# Designing a minibinder against bacterial ribonuclease P protein

The binder covers a surface of the bacterial ribonuclease P protein component formed by its N-terminal segment, the following helix, and an arginine- and lysine-rich stretch farther along the chain. All structures and binding outcomes here are computed, not measured.

Target: MLPTENRLAKVRDFTLVMTHGIWINGQNITIKVLDLVKNKSYFPKKENTEIFAKQLKIAFTVGLKVSKSAVVRNRIKRQMREVIRLLLKNKRIPSGYFILFVARPSVVGADYAAIQHEVENLLKRAKLLS

Starting binder: QNEEEKGKKFLVLDVPVGGKVEGVHIMLQLKNGDLDISAILEDEEEEDPEFDITKKDMEELKRLMREYVNDPKKRKKTEKKLKKILRKIIKQ

A model of the two together, with the target as the first chain:
């Protein structure tokens, strides 16, 4: 499980990523990345801008197009989350971003190693992996 | 077409599910005329729901999502219809 401070959980925050984020596409996984510093004008008015902009929050979705099986969808979600959990533990991802990982239908054929490689490559392409 | 017209192809709904204290957040995303449905869970310990969705249900959800995207005046009514179908198809 991710640390609580790193969980993108609020509908408001999902809406910010979906509305203002930038897509970076992989073969089996795509991500939408919102650079918080660059998008301060869209922050909720009740939030302290400097504190809000320093957050790092991440979510994972696996839709019905990937699988109608909840067991399969939950397994894939857990695999993506475990990769991120280890990167966060090792401080490999900078603060200042909301990130949404979205599985593509082709992910069903990928093993954990392929998922790990692609997650890391997507973050590297976004300049979010150190 | 402007970015707002293209960017309004998603909807996040809070769907009350029978007997549950907290609803399930469902993201509907229309892309290239195709509809994807995913659960957004505020608690990572919770698992995705099972969906009992028929071909007829999927086509109606697609039709309603196109209406949602294309007719802002009907959005509240369209959301209500979407929630009703989603509540039916989410298994407990």
């Amino acid at each position: 499980m991710l640390p609580t401070e790193n969980r993108l959980a609020k509908v408001r925050d999902f809406t910010l990523v979906m509305t203002h984020g930038i897509w970076i596409n992989g073969q089996n996984i795509t991500i939408k990345v919102l650079d918080l510093v660059k998008n301060k004008s869209y922050f909720p008015k009740k939030e302290n801008t400097e504190i809000f902009a320093k957050q790092l929050k991440i979510a994972f979705t696996v839709g019905l197009k990937v699988s109608k099986s909840a067991v399969v969808r939950n397994r894939i979600k857990r695999q993506m989350r475990e990769v991120i959990r280890l990167l966060l533990k090792n401080k490999r991802i900078p603060s200042g971003y909301f990130i949404l990982f979205v599985a593509r239908p082709s992910v069903v054929g990928a093993d954990y190693a392929a998922i790990q490689h692609e997650v890391e490559n997507l973050l590297k392409r976004a300049k979010l992996l150190s | 077409q402007n970015e707002e017209e293209k960017g309004k192809k998603f909807l996040v709904l809070d769907v009350p599910v029978g007997g549950k204290v907290e609803g399930v957040h469902i993201m509907l995303q229309l892309k290239n005329g195709d509809l994807d449905i995913s659960a957004i869970l505020e608690d990572e310990e919770e698992e995705d729901p099972e969906f009992d969705i028929t071909k007829k249900d999927m086509e109606e959800l697609k039709r309603l999502m196109r209406e949602y995207v294309n007719d802002p005046k009907k959005r509240k009514k369209t959301e209500k219809k979407l929630k009703k179908i989603l509540r039916k198809i989410i298994k407990q």

Each variant mutates the baseline, the best binder so far, and is compared with it.

## 1. Binder Asp48

Tyrosine goes in place of Asp48, a loop residue that forms salt bridges with target Arg73 and Lys77. This is predicted to destabilize the complex greatly. The tyrosine packs against both and hydrogen-bonds to the backbone of target Phe60 and Val62, but these contacts apparently cannot replace a negative charge between two positive side chains.

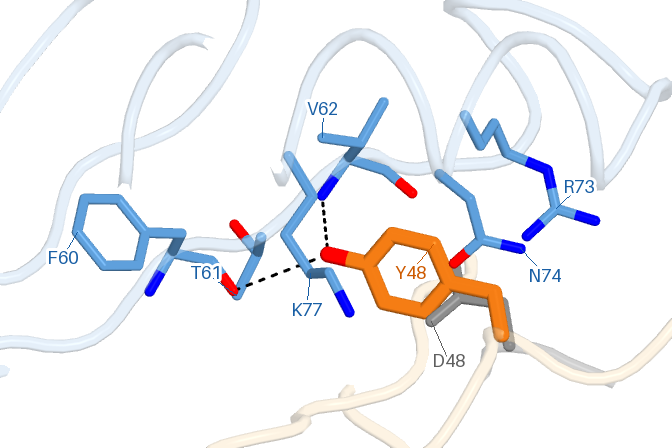
Tyrosine in place of Asp48 near target Val62, Arg73, Asn74 and Lys77, with the old side chain gray, the new one orange and target residues blue. Dashes in these pictures mark polar contacts in a single prediction; the text counts only contacts that most of the models share.

## 2. Binder Val12 and Ile37

This variant has glutamine in place of Val12, which packs on target Val11, and glutamate in place of Ile37, which packs on target Leu64 and pairs with its backbone. Severe destabilization is predicted, with no reliable binding pose. Both strand positions become polar opposite hydrophobic partners, so either mutation could be responsible.

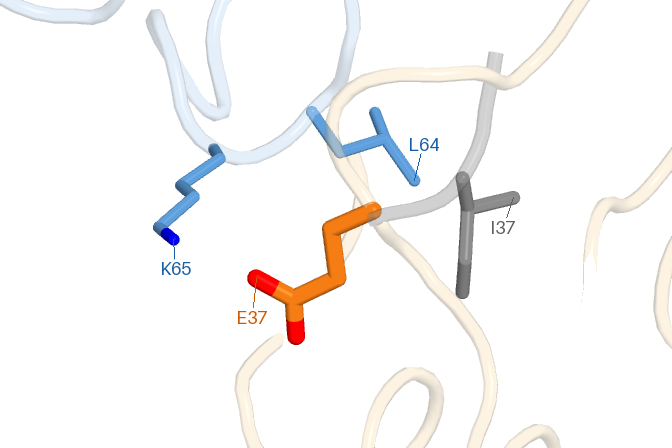
Glutamate in place of Ile37, with target Leu64 and Lys65.

## 3. Binder Glu50

Tryptophan goes in place of Glu50, a loop residue resting on target Ala70. The mutation is predicted to destabilize the complex. The large ring only grazes Ala70, suggesting that there is no pocket here to reward its bulk.

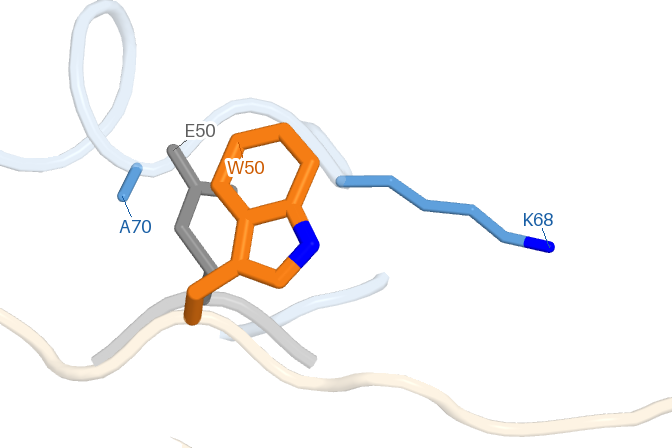
Tryptophan in place of Glu50, with target Lys68 and Ala70.

## 4. Binder Phe10 and Asp34

Two strand positions change: tryptophan in place of Phe10, which lies against target Met18, and leucine in place of Asp34, which forms a salt bridge with target Lys65. Predicted stability barely moves, and the baseline stays. Trp10 also reaches target Thr15, while Leu34 makes no lasting contact. The gain and loss may cancel, or both may be minor.

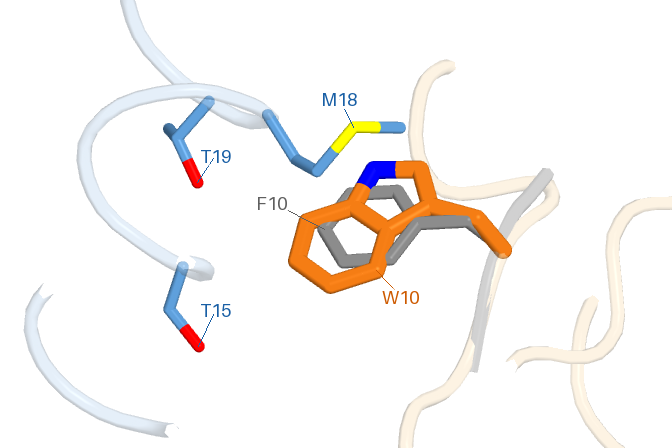
Tryptophan in place of Phe10, with target Thr15, Met18 and Thr19.

## 5. Binder Leu35 and Glu47

Here alanine is in place of Leu35, which brushes target Lys65, and asparagine in place of Glu47, which packs on target Asn74. Together they are predicted to destabilize the complex. Ala35 still brushes Lys65 and Asn47 adds a hydrogen bond to Asn74, so the contacts do not explain the loss.

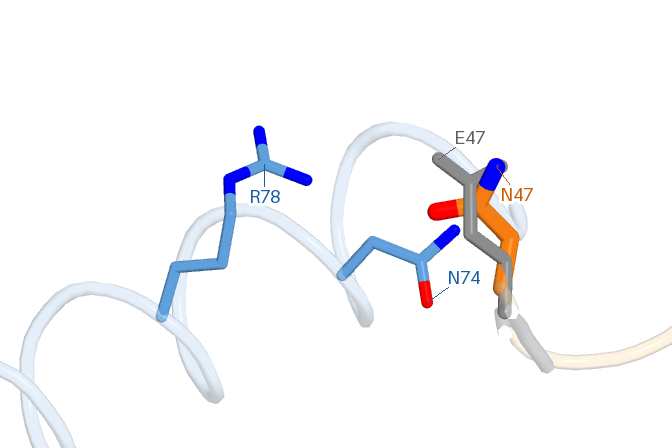
Asparagine in place of Glu47, with target Asn74 and Arg78.

## 6. Binder Ile37 and Glu45

The mutations are glutamine in place of Ile37, the partner of target Leu64, and aspartate in place of Glu45, which touches target Met1. The complex is predicted to be far less stable, and its pose is uncertain. Shortening Glu45 is the milder change, which casts suspicion on position 37 without isolating it.

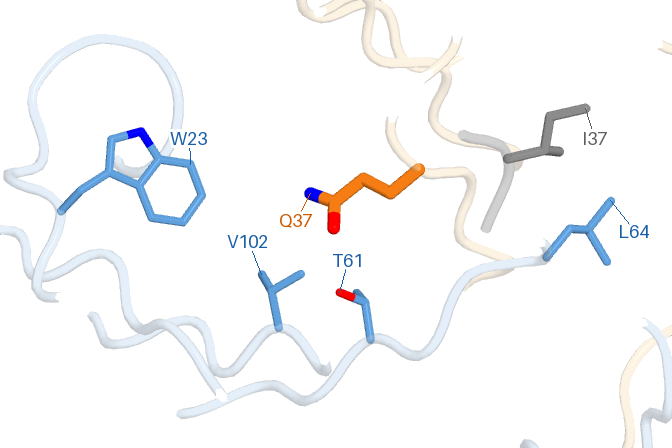
Glutamine in place of Ile37, laid onto the baseline's pose, with target Trp23, Thr61, Leu64 and Val102.

## 7. Binder Ile37 and Ile40

This variant carries tyrosine in place of Ile37, beside target Leu64, and methionine in place of Ile40, a loop residue against target Phe14. The pair is predicted to destabilize the complex sharply, leaving no trustworthy pose. Position 37 may need a compact aliphatic side chain, though each replacement comes with a second mutation.

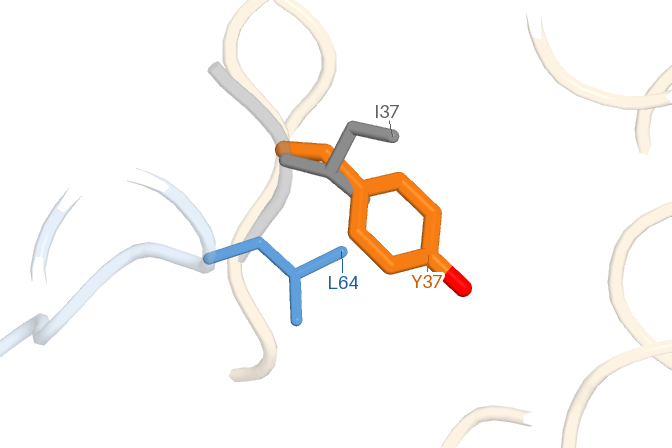
Tyrosine in place of Ile37, with target Leu64.

## 8. Binder Leu41 and Glu50

Glycine goes in place of Leu41, which has no persistent target contact, and serine in place of Glu50, which rests on target Ala70. Predicted stability is about level, so neither is kept. The binder shifts: Gly41 skims target Leu8, Ala9 and Phe14, and Ser50 skims Ala70. Binder Glu44 loses contacts with target Leu2 and Arg7, perhaps offset by new hydrogen bonds from binder His25 and Glu47.

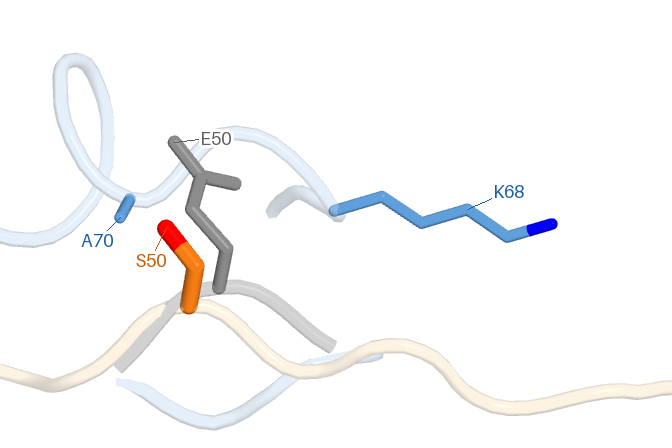
Serine in place of Glu50, with target Lys68 and Ala70.

## 9. Binder Glu44

Proline goes in place of Glu44, a loop residue that forms salt bridges with target Arg7 and Arg81 and hydrogen-bonds to the backbone of target Leu2. The prediction is a destabilized complex. Proline still packs on Arg7, and its backbone bonds to Arg81, but losing the carboxylate between these arginines probably costs more.

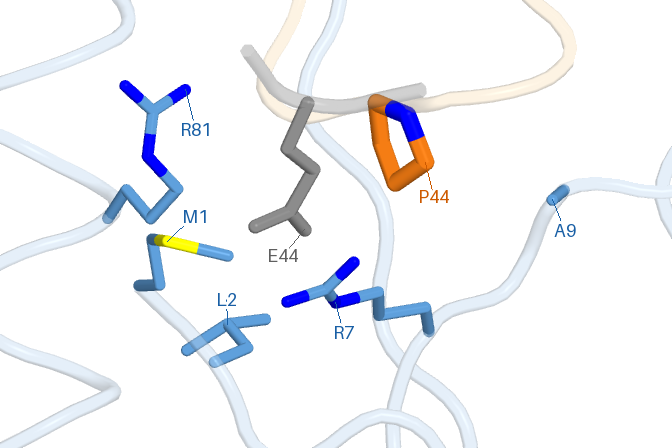
Proline in place of Glu44, with target Leu2, Arg7 and Arg81.

## 10. Binder Asp48

This variant has asparagine in place of Asp48, the charged partner of target Arg73 and Lys77. It is predicted to destabilize the complex. Asparagine hydrogen-bonds to target Asn74 but forms neither salt bridge. Since its shape is nearly that of aspartate, charge is probably what matters here, as the tyrosine variant also suggests.

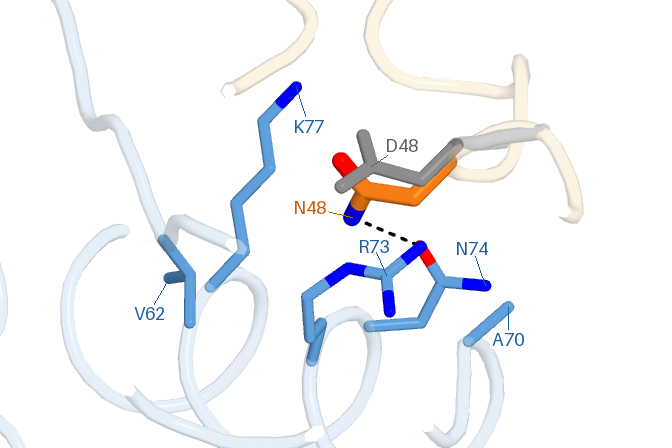
Asparagine in place of Asp48, with target Arg73, Asn74 and Lys77.

## 11. Binder Gln29

Aspartate goes in place of Gln29, a strand residue lightly touching target Met18 and Trp23. Little change in stability is predicted, and the baseline stands. Asp29 loses touch with the target and the pose shifts, with binder Val12 moving from target Val11 to Met18 and binder Pro16 meeting Val11. This hydrophobic patch seems to accept more than one arrangement.

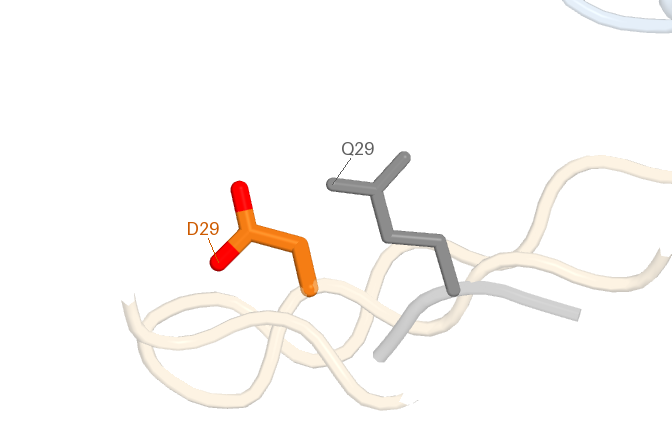
Aspartate in place of Gln29, with the old binder laid onto the new pose and no target residue close enough to draw.

## 12. Binder Val12 and Gly18

The variant has isoleucine in place of Val12, which packs on target Val11, and lysine in place of Gly18, a loop residue without steady target contact. The pair is predicted to stabilize the complex and becomes the baseline. Ile12 keeps the Val11 contact, while Lys18 finds no regular partner. The extra carbon at position 12 may improve packing, but neither mutation is tried alone.

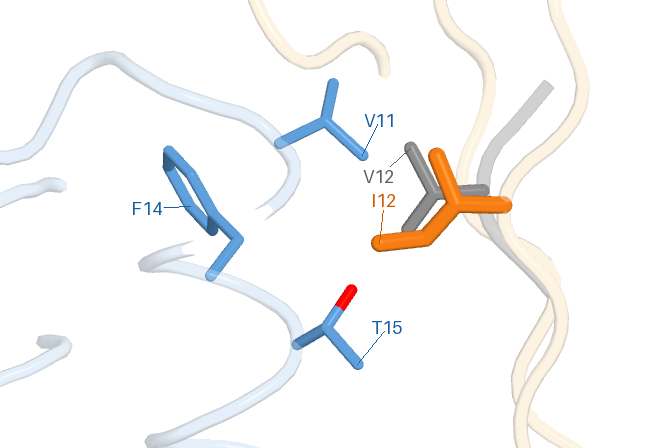
Isoleucine in place of Val12, with target Val11, Phe14 and Thr15.

## 13. Binder Ile40

Tyrosine goes in place of Ile40, which packs against target Phe14. It is predicted to leave stability about the same and is not retained. The ring keeps that contact and hydrogen-bonds to the backbone of target Ala9. Meanwhile, binder Asp36 loses its hydrogen bonds to the backbone of target Leu64 and Lys65, possibly cancelling the gain.

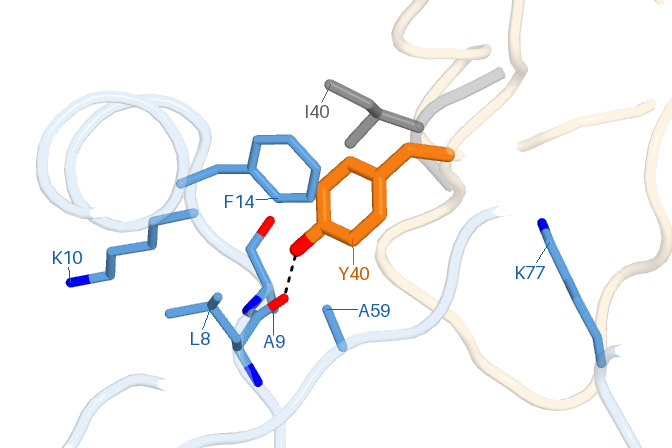
Tyrosine in place of Ile40, with target Ala9, Phe14 and Lys77.

## 14. Binder Ile53

Here leucine is in place of Ile53, a loop residue just reaching target Leu64 and Lys68. The predicted effect is negligible, so isoleucine stays. Leucine grazes only Leu64, and exchanging similar side chains at the rim probably matters little.

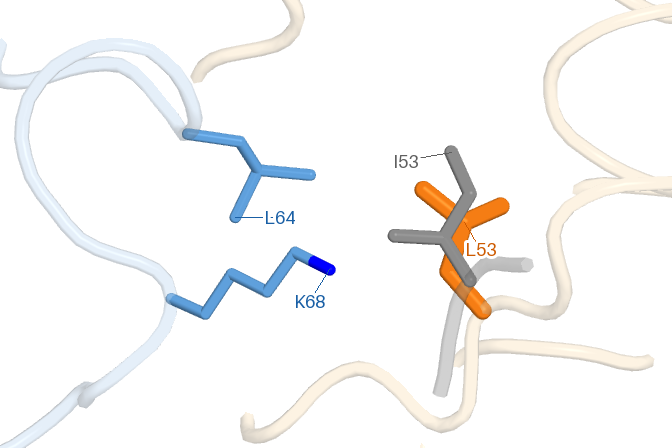
Leucine in place of Ile53, with target Leu64 and Lys68.

## 15. Binder His25 and Glu47

Phenylalanine goes in place of His25, a strand residue against target Val11, and lysine in place of Glu47, next to target Asn74. The complex is predicted to be about as stable as before, and neither is adopted. Both new residues keep the old partners. Tolerance of the charge reversal suggests that position 47 need not be acidic.

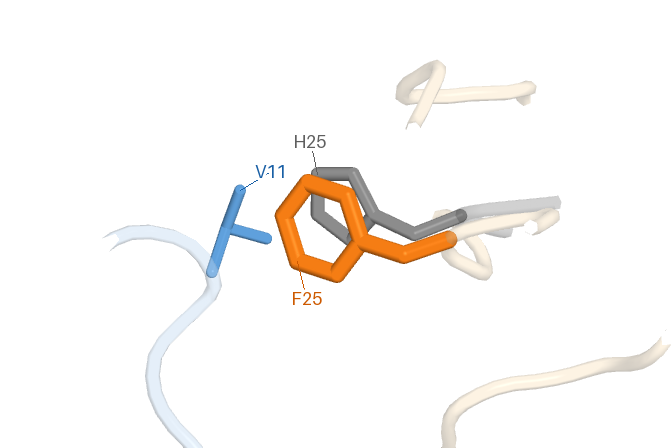
Phenylalanine in place of His25, with target Val11.

## 16. Binder Glu42

This variant has leucine in place of Glu42, a loop residue packed on target Ala9. The mutation is predicted to stabilize the complex and joins the baseline. Leu42 itself only brushes target Lys77, but binder Leu41 now packs on target Ala9 and Lys10, and binder Met27 reaches target Phe14. The benefit is probably indirect, through a better-seated loop.

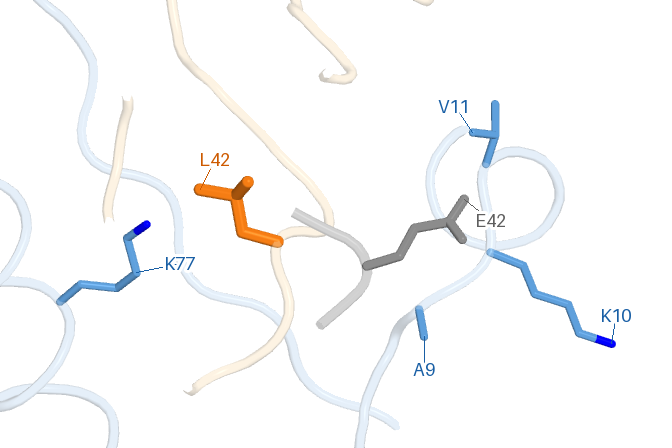
Leucine in place of Glu42, with target Ala9, Lys10, Val11 and Lys77.

## 17. Binder Lys8

Arginine goes in place of Lys8, a strand residue with no lasting target contact. Predicted stability is essentially unchanged, and lysine stays. Arginine keeps the charge and likewise finds no steady partner, which likely explains the indifference.

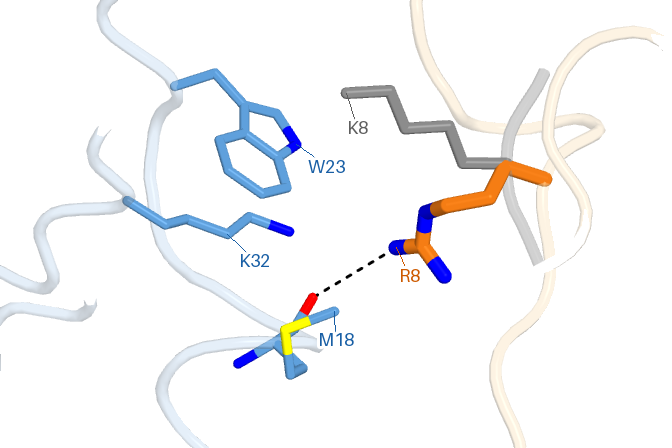
Arginine in place of Lys8, with target Met18 and Trp23.

## 18. Binder Lys8 and Pro49

Arginine in place of the noncontacting Lys8 is combined with alanine in place of Pro49, whose backbone hydrogen-bonds to target Arg73. This pair is predicted to destabilize the complex. Ala49 keeps that bond and Arg8 now meets target Trp23, but binder Met27 leaves target Phe14. Since Arg8 alone is neutral, Ala49 is the likelier cause, perhaps because proline stiffens the loop beside binder Asp48.

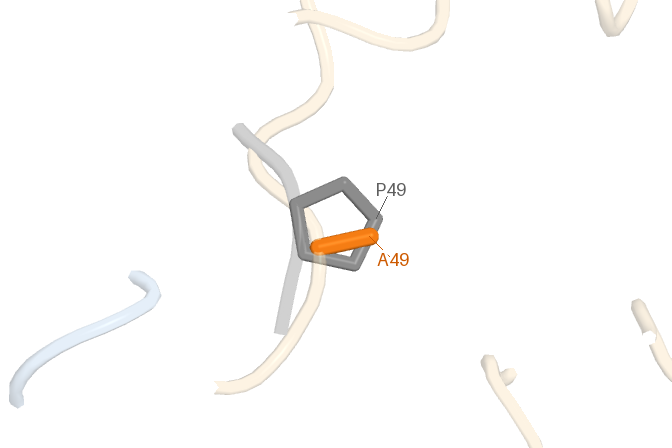
Alanine in place of Pro49, with no target residue close enough to draw.

## The best design

The best binder is variant 16, which carries Ile12, Lys18 and Leu42. It is predicted to form a far more stable complex than the starting design, with a confidently modelled interface.

Final binder: QNEEEKGKKFLILDVPVKGKVEGVHIMLQLKNGDLDISAILLDEEEEDPEFDITKKDMEELKRLMREYVNDPKKRKKTEKKLKKILRKIIKQ

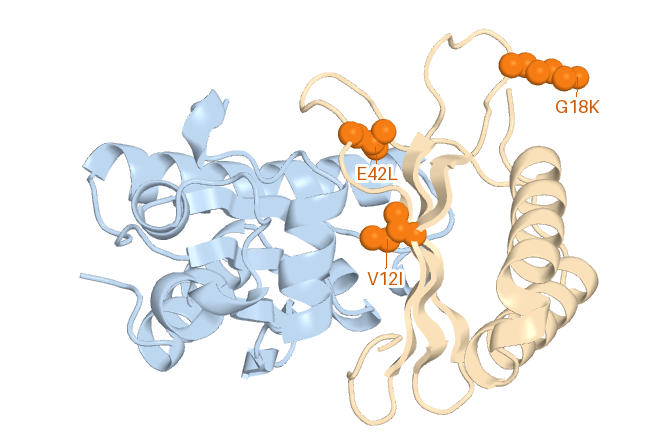
The whole final complex, with the target pale blue, the binder pale orange and side chains that differ from the start as orange spheres.

## What the target wants

The predictions favor acidic side chains where the target offers paired positive charges: binder Glu44 at Arg7 and Arg81, and binder Asp48 at Arg73 and Lys77. Added packing or hydrogen bonds do not make up for those salt bridges, and proline at binder position 49 probably supports them.

They also favor hydrophobic cover for target Val11, Phe14 and Met18, supplied by binder Phe10, Ile12, Met27, Ile40 and Leu41, with leucine preferred over glutamate at neighboring position 42. Binder Ile37 appears to anchor a strand against target Leu64, although the evidence comes only from double mutations.

The changes that the predictions argue against are neutralizing binder positions 44 or 48, putting polar or aromatic residues at 37, and placing tryptophan at 50.